# Mutations in a nanobody designed against a bacterial Hpt domain

The target is a bacterial protein containing a histidine phosphotransfer (Hpt) domain. The site is a mostly helical surface that combines hydrophobic, polar and charged side chains. All structures and effects on binding are computed, and none has been tested experimentally.

Target sequence: MNDQPIFDKAGALERVEDDTELFFELIEMFFEDYDEQVTSIQSAISSSAAKELEETAHSIKSALGNIGAMKAYSLAYELEKLGREGSPNEGADLLGQLKESISLFQEEVESFRSSL

Starting nanobody: QVQLVESGGGLVQAGDSLRLSCAASGRTVRFYITAWFRQAPGKEREFVAAISRLRDSTYYADSVRGRFTISKDNAKNTVNLRMNSLKSEDTAIYYCAANADLFALDFELPDAYYYWGQGTQVTVSS

Backbone model:
């Protein structure tokens, strides 16, 4: 199936019409929210709160798509599906993979920032 | 759990102004885009206005451009719709919606929004 990149730089830049300053504003906004969003997803999984998992995973998924974090986007989509399907307690491994993908994304974005 | 709550609706005369407010309750939530939609009896829900968290860009339906103003109040954490020069055709239930994907190509589509309020009635009599 579609292997999604850690950082779809070309797609992300296209969405902001090559405005790199705007792109880094999106990055800053994402990481300002990130710890709280991960905490909410973890809480939903731990408490088996299916609707809460669906809602919190949807929110981070939307943000990840905005910044071109497409592998993380796909993982957040799977977490959203677990919430929708009523299986929130099965999400721990997916959340771990999501966090790892975002860590790698952050490294790629920093490499991009340094190349400018 | 996030809940959107609209306020400020009511009955007014044509030519009057109203100000609607939308607040998120529950968990602290920062949305990328927040919008107002409206639905008149027997019609589909239609786009009115949107504001993006990013650079506070604003968007308006043609039918309200120049009469309505969408804005954020960061002190109150609300999104507001100031409606001037109201007309009878503005009569509708007004809904707040939020959390659209910025890369959804059209902010005017209801399907772009995940969170919805219950709505507030605006009635404009002649």
């Amino acid at each position: 199936m579609n292997d999604q990149p850690i950082f779809d730089k070309a797609g992300a830049l296209e969405r902001v019409e090559d405005d790199t300053e705007l792109f880094f504003e999106l990055i800053e906004m994402f990481f300002e929210d990130y710890d709280e969003q991960v905490t909410s997803i973890q809480s939903a999984i731990s408490s088996s709160a299916a609707k809460e998992l669906e809602e919190t995973a949807h929110s981070i998924k939307s943000a990840l798509g905005n910044i071109g974090a497409m592998k993380a986007y796909s993982l957040a989509y799977e977490l959203e599906k677990l919430g929708r399907e009523g299986s929130p307690n099965e999400g721990a491994d997916l959340l771990g993979q999501l966090k790892e993908s975002i860590s790698l994304f952050q490294e790629e974005v920093e490499s991009f920032r340094s190349s400018l | 759990q996030v809940q959107l709550v609209e306020s400020g609706g009511g009955l007014v005369q044509a030519g009057d102004s109203l100000r609607l407010s939308c607040a998120a309750s529950g968990r602290t939530v920062r949305f990328y885009i927040t919008a107002w939609f409206r639905q008149a009896p027997g019609k589909e829900r239609e786009f009115v206005a949107a504001i993006s968290r990013l650079r506070d860009s604003t968007y308006y339906a043609d039918s309200v451009r120049g009469r309505f103003t969408i804005s954020k109040d960061n002190a109150k954490n609300t999104v507001n719709l100031r409606m001037n020069s109201l007309k009878s055709e503005d009569t509708a239930i007004y809904y707040c919606a939020a959390n659209a994907d910025l890369f959804a190509l059209d902010f005017e589509l209801p399907d772009a929004y995940y969170y919805w309020g219950q709505g507030t009635q605006v009635t404009v009599s002649s």

Numbering is sequential along each chain, with no antibody scheme applied. Each mutant is built from and compared with the template, the best design so far. Mutations are always in the nanobody, whose binding loops are CDR1, CDR2 and CDR3.

## Glu100, Ala101, Glu111 and Gly112

With glutamate in place of Ala100, alanine in place of Asp101, glutamate in place of Asp111 and glycine in place of Ala112, this CDR3 mutant looks like a better binder in the model and becomes the template.

Ala100 only grazes target Ser62, whereas the longer Glu100 hydrogen-bonds to target Ser59 and, through its backbone, to target Asn66. Position 101 stays marginal, and 111 and 112 make no stable contact. The pose shifts: nanobody Arg27 gains hydrogen bonds to target Ser59 and the Glu55 backbone, while nanobody Arg53 loses its salt bridge to target Asp33. Glu100 is a plausible contributor but is not isolated.

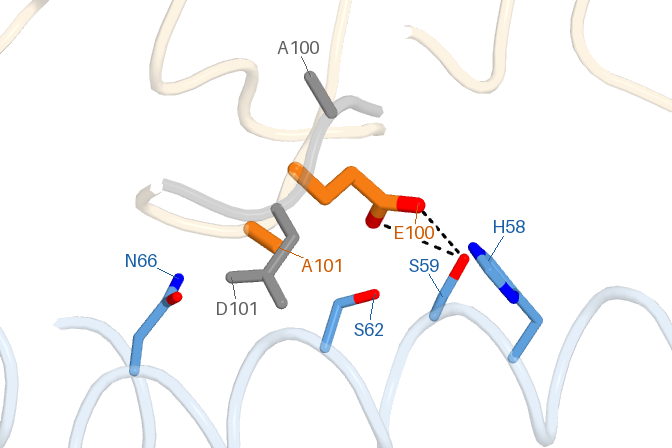
Glu100 and Ala101 near target Ser59, Ser62 and Asn66, with old side chains gray, new ones orange and target residues blue. These views use one predicted model apiece and draw its polar contacts as dashes; the text counts only contacts that most of the models share.

## Phe32, Glu101, Tyr102 and Lys105

Phenylalanine in place of Tyr32 (CDR1), with glutamate in place of Ala101, tyrosine in place of Leu102 and lysine in place of Leu105 (CDR3), is unfavorable for predicted binding.

Position 32 loses its packing against target Leu26. However, Glu101 gains a salt bridge to target Arg15, Tyr102 reaches target Leu22 and Leu26, and position 105 stays clear. The added contacts do not bring a better design.

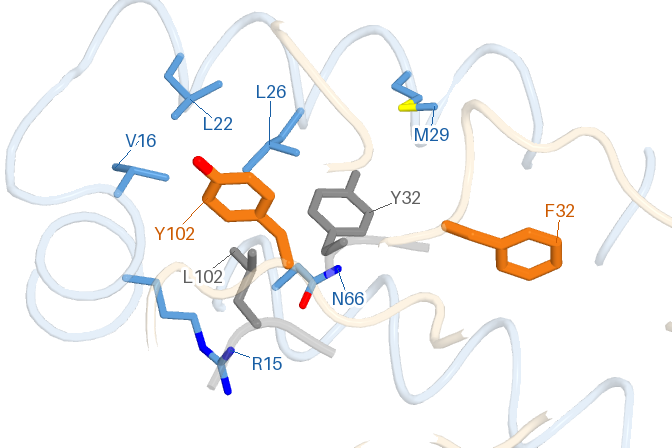
Tyr102 and Phe32 with target Leu22, Leu26, Met29 and Asn66.

## Lys27, Leu101, Lys102 and Arg114

Lysine in place of Arg27 (CDR1), leucine in place of Ala101, lysine in place of Leu102 and arginine in place of Tyr114 (CDR3) are together predicted to be strongly detrimental.

No reliable binding mode emerges. In the template, Arg27 hydrogen-bonds to target Glu55 and Ser59 and lies against Thr56. Lysine keeps the charge but lacks the branched guanidinium group, so it may not bridge these partners.

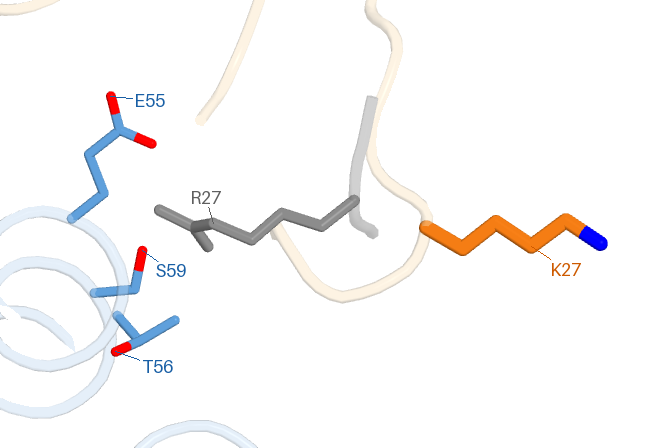
Lys27, superposed on the template pose, near target Glu55, Thr56 and Ser59.

## Ile32, Ser101 and Ser114

With isoleucine in place of Tyr32, serine in place of Ala101 and serine in place of Tyr114, the mutant looks like a far worse binder in the model.

Its placement is uncertain. The mutations remove aromatic rings that rest on target Leu26 and His58, respectively from positions 32 and 114, and smaller side chains may cover these surfaces poorly.

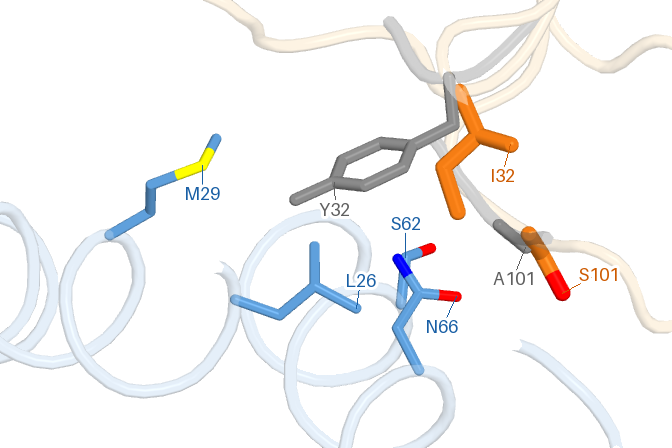
Ile32 and Ser101, superposed on the template pose, near target Leu26, Met29, Ser62 and Asn66.

## Tyr54 and Asn115

Tyrosine in place of Leu54 (CDR2) with asparagine in place of Tyr115 (CDR3) is very unfavorable for predicted binding.

The complex cannot be modeled with confidence. Leu54 sits against target Leu22, where a larger ring may not fit. Tyr115 only brushes target His58 and Ser59, so its contacts reveal little.

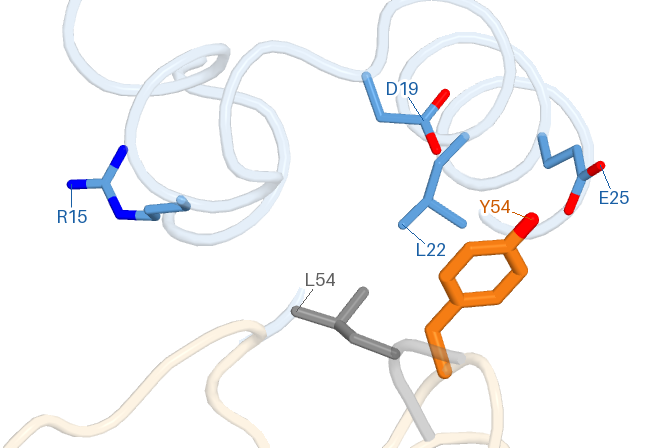
Tyr54, superposed on the template pose, near target Asp19, Leu22 and Glu25.

## Ile55 and Leu115

Isoleucine in place of Arg55 (CDR2) with leucine in place of Tyr115 is predicted to be highly detrimental.

Again no dependable pose results. Isoleucine cannot keep the salt bridge from Arg55 to target Asp19, but the loss of Tyr115, shared with the previous mutant, could equally be responsible.

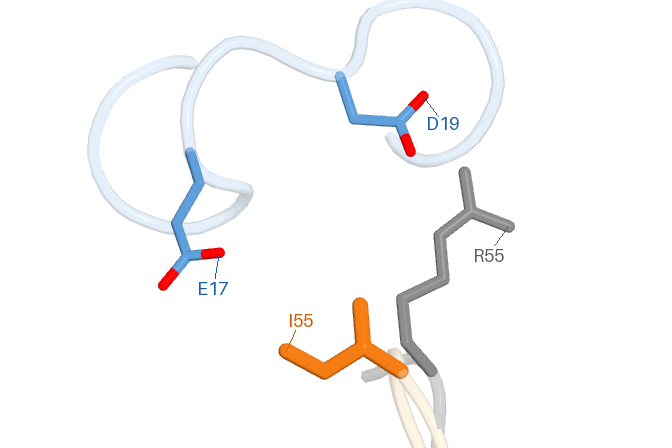
Ile55, superposed on the template pose, near target Glu17 and Asp19.

## Phe30 and Gln115

With phenylalanine in place of Arg30 (CDR1) and glutamine in place of Tyr115, the modeled mutant looks like a much worse binder.

Its pose is unresolved. Arg30 lies against target Met29 and forms salt bridges with Glu32 and Asp33, which an uncharged ring cannot do. Tyr115 is also missing once more.

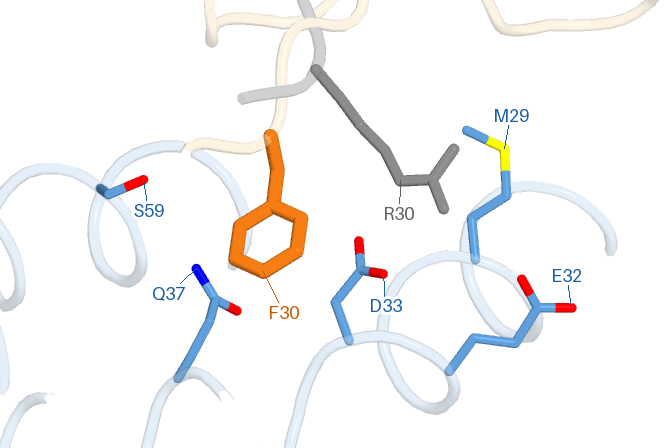
Phe30 with target Met29, Glu32 and Asp33.

## Phe32 and Leu55

Phenylalanine in place of Tyr32 with leucine in place of Arg55 is favorable for predicted binding, and this mutant becomes the template.

Phe32 keeps the contact with target Leu26 and adds Met29, nonpolar partners suited to a ring without a hydroxyl. Its earlier loss of contact therefore seems to depend on the accompanying mutations. Leu55 has no stable partner, so the salt bridge to target Asp19 appears dispensable.

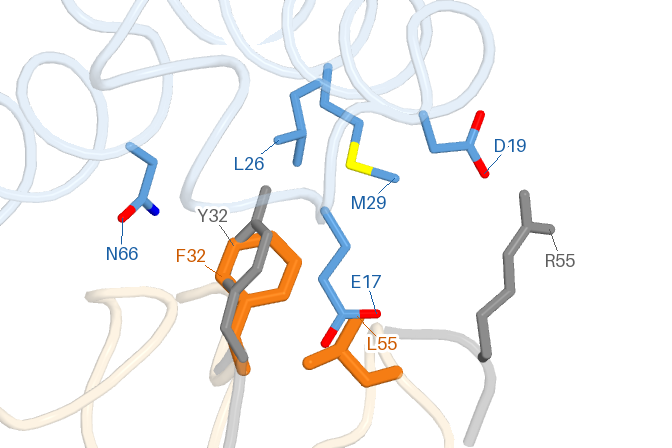
Phe32 and Leu55 with target Glu17, Asp19, Leu26 and Met29.

## Gly56, Asp101 and Val102

Glycine in place of Asp56 (CDR2), aspartate in place of Ala101 and valine in place of Leu102 are together predicted to be about neutral, and the template is retained.

Asp101 gains a hydrogen bond to target Ser62. Val102 keeps the packing and backbone hydrogen bond with target Asn66 and adds Leu26, while position 56 remains unengaged. These gains yield no clear advantage.

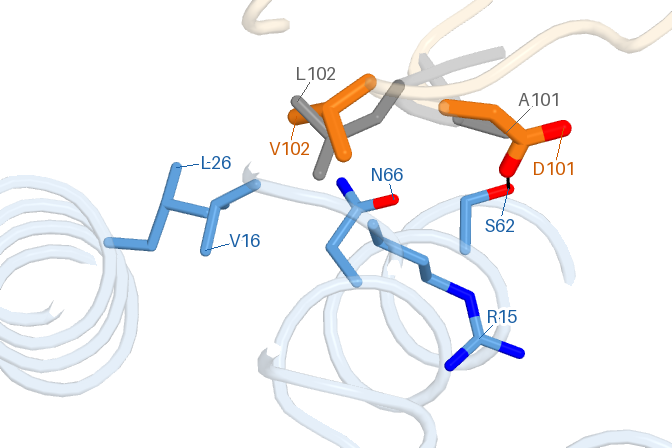
Val102 and Asp101 with target Leu26, Ser62 and Asn66.

## Asn52, Gly56 and Tyr103

With asparagine in place of Ser52 and glycine in place of Asp56 (CDR2), plus tyrosine in place of Phe103 (CDR3), the mutant looks like a far better binder in the model. It becomes the template.

None of these positions holds a stable contact before or after, although nanobody Leu55 now settles against target Val16 and Glu17. An adjustment of CDR2 is possible, but direct contacts do not explain so large a gain.

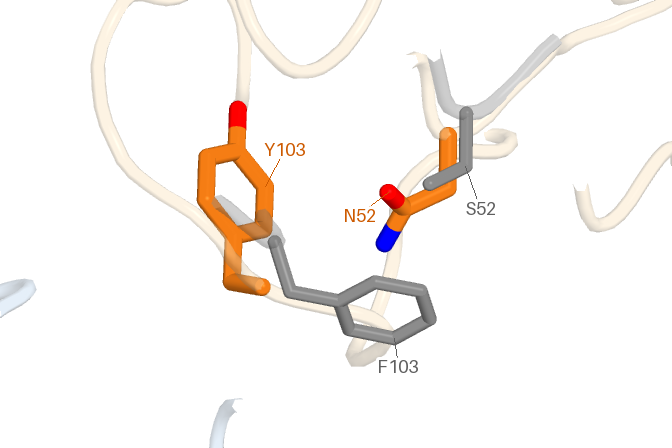
Tyr103 and Asn52, with no target residue close enough to be drawn.

## Lys28, Leu31 and Val34

Lysine in place of Thr28, leucine in place of Phe31 and valine in place of Thr34, all in CDR1, are favorable for predicted binding and are carried forward.

Thr28 has no stable partner, whereas Lys28 forms a salt bridge with target Asp33, adding positive charge at the acidic patch that nanobody Arg30 already engages. This is the likeliest cause, although positions 31 and 34 could act indirectly.

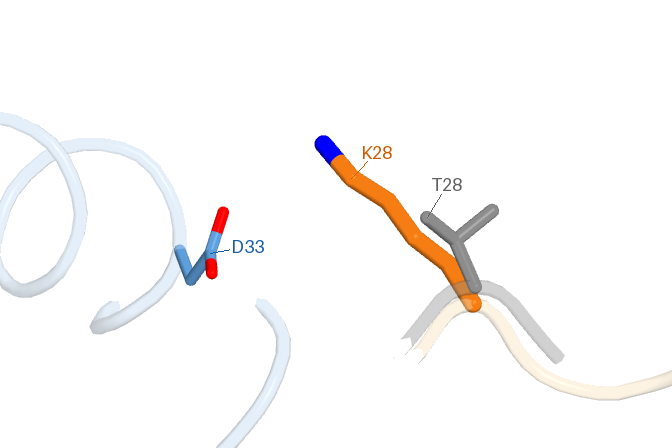
Lys28 with target Asp33.

## Gly54, Ala55, Ser100 and Phe114

Glycine in place of Leu54, alanine in place of Leu55, serine in place of Glu100 and phenylalanine in place of Tyr114 are predicted to be severely detrimental.

No trustworthy pose is obtained. The mutations remove the leucines covering target Val16, Leu22 and Leu26 and shorten the side chain that reaches target Ser59, probably weakening several anchors at once.

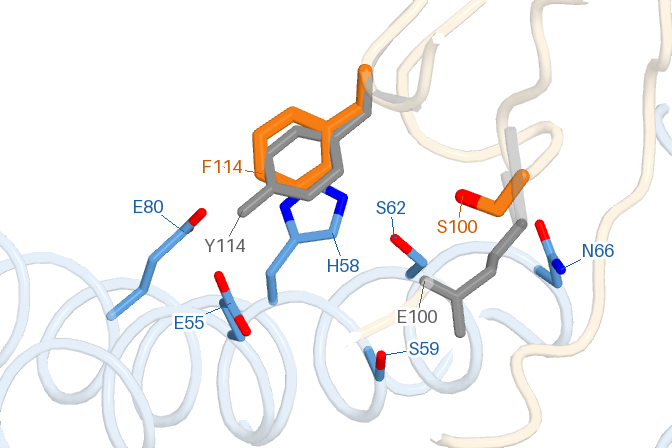
Ser100 and Phe114, superposed on the template pose, near target His58, Ser59 and Asn66.

## Asn100, Tyr102 and Phe114

With asparagine in place of Glu100, tyrosine in place of Leu102 and phenylalanine in place of Tyr114, the modeled mutant looks like a far worse binder.

Asn100 bonds to the backbone of target Ser59 instead of its side chain. Tyr102 adds contact with target Arg15, and Phe114 with Glu55. Meanwhile, nanobody Arg27 loses its hydrogen bonds and Leu55 leaves target Val16, losses that may outweigh the local gains.

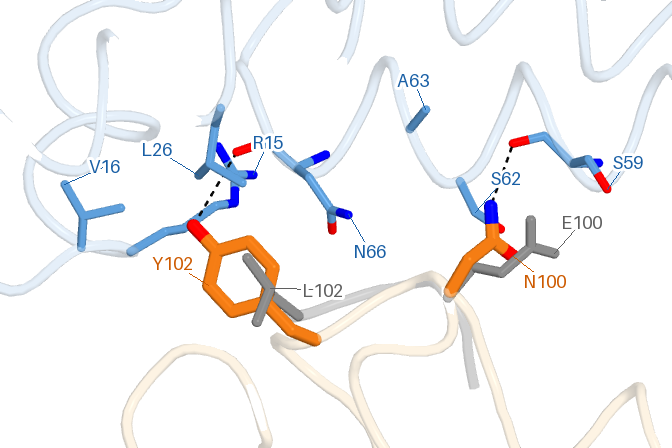
Tyr102 and Asn100 with target Arg15, Leu26, Ser59 and Asn66.

## Ser30, Ile101 and Leu114

Serine in place of Arg30, isoleucine in place of Ala101 and leucine in place of Tyr114 are strongly unfavorable for predicted binding.

Ile101 rests on target Ser62, and Leu114 retains contact with His58. The short, neutral Ser30, however, gives up the salt bridges to target Glu32 and Asp33, a likely cause of the decline. Nanobody Arg27 also loses its bond to target Glu55.

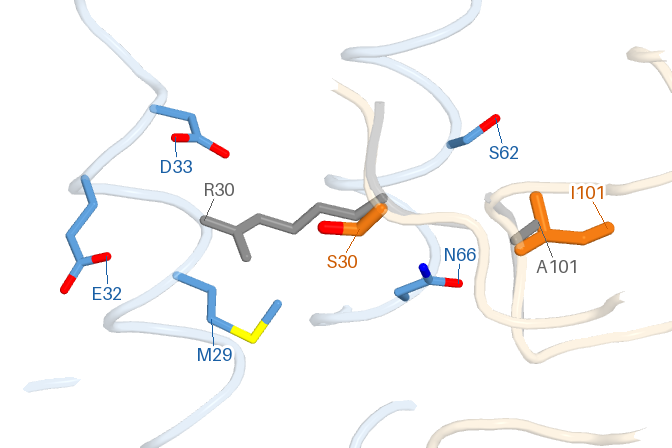
Ser30 and Ile101 with target Met29, Glu32, Asp33 and Ser62.

## Lys29, Tyr100 and Ser114

Lysine in place of Val29 (CDR1), tyrosine in place of Glu100 and serine in place of Tyr114 are predicted to be highly detrimental.

Position 29 loses a faint contact with target Ser59, and Tyr100 lies against that serine without hydrogen-bonding to it. Ser114 trades packing on target His58 for a hydrogen bond. Nanobody Arg27 loses its contacts with target Glu55, Thr56 and Ser59, suggesting a disrupted polar network.

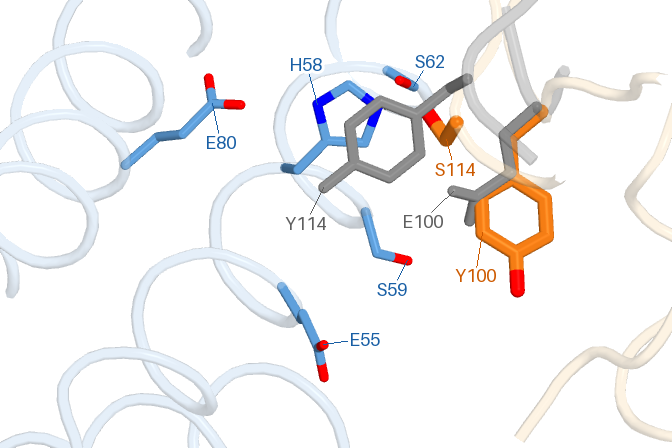
Tyr100 and Ser114 with target Glu55, His58 and Ser59.

## What the target wants from a binder

The best design is the template that gains Lys28, Leu31 and Val34. It is predicted to bind far better than the starting nanobody, and its interface is modeled with confidence.

Final nanobody: QVQLVESGGGLVQAGDSLRLSCAASGRKVRLFIVAWFRQAPGKEREFVAAINRLLGSTYYADSVRGRFTISKDNAKNTVNLRMNSLKSEDTAIYYCAANEALYALDFELPEGYYYWGQGTQVTVSS

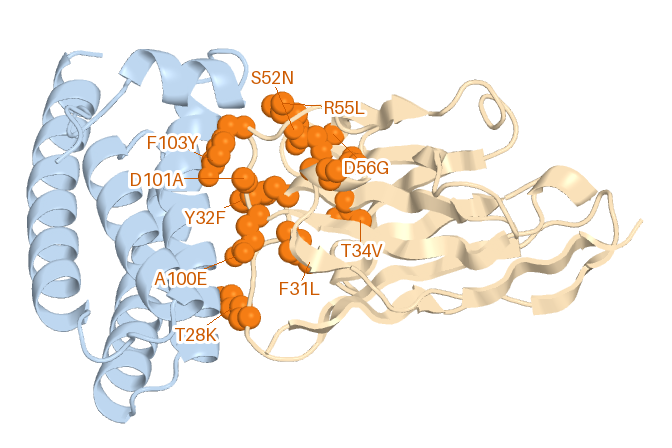
The final complex, with the target pale blue, the nanobody pale orange and side chains that differ from the start as orange spheres.

The predictions favor positive charge from nanobody Lys28 and Arg30 at the acidic patch of target Glu32 and Asp33. They favor nonpolar side chains, Phe32, Leu54, Leu55 and Leu102, over target Val16, Leu22, Leu26 and Met29. Around target Ser59 they favor hydrogen bonding from Arg27, Glu100 and Tyr115, while the backbone at positions 100 and 102 engages target Asn66. In the final model, Tyr114 covers target His58, and Tyr103 rests on target Arg15, Gly65 and Asn66.

The predictions disfavor mutants that remove the charge at position 30, replace Leu54 or Glu100, put tyrosine at 102, or disturb Arg27. Every mutant lacking Tyr114 or Tyr115 fares far worse. Because mutations always come in groups, these preferences for individual positions remain inferences.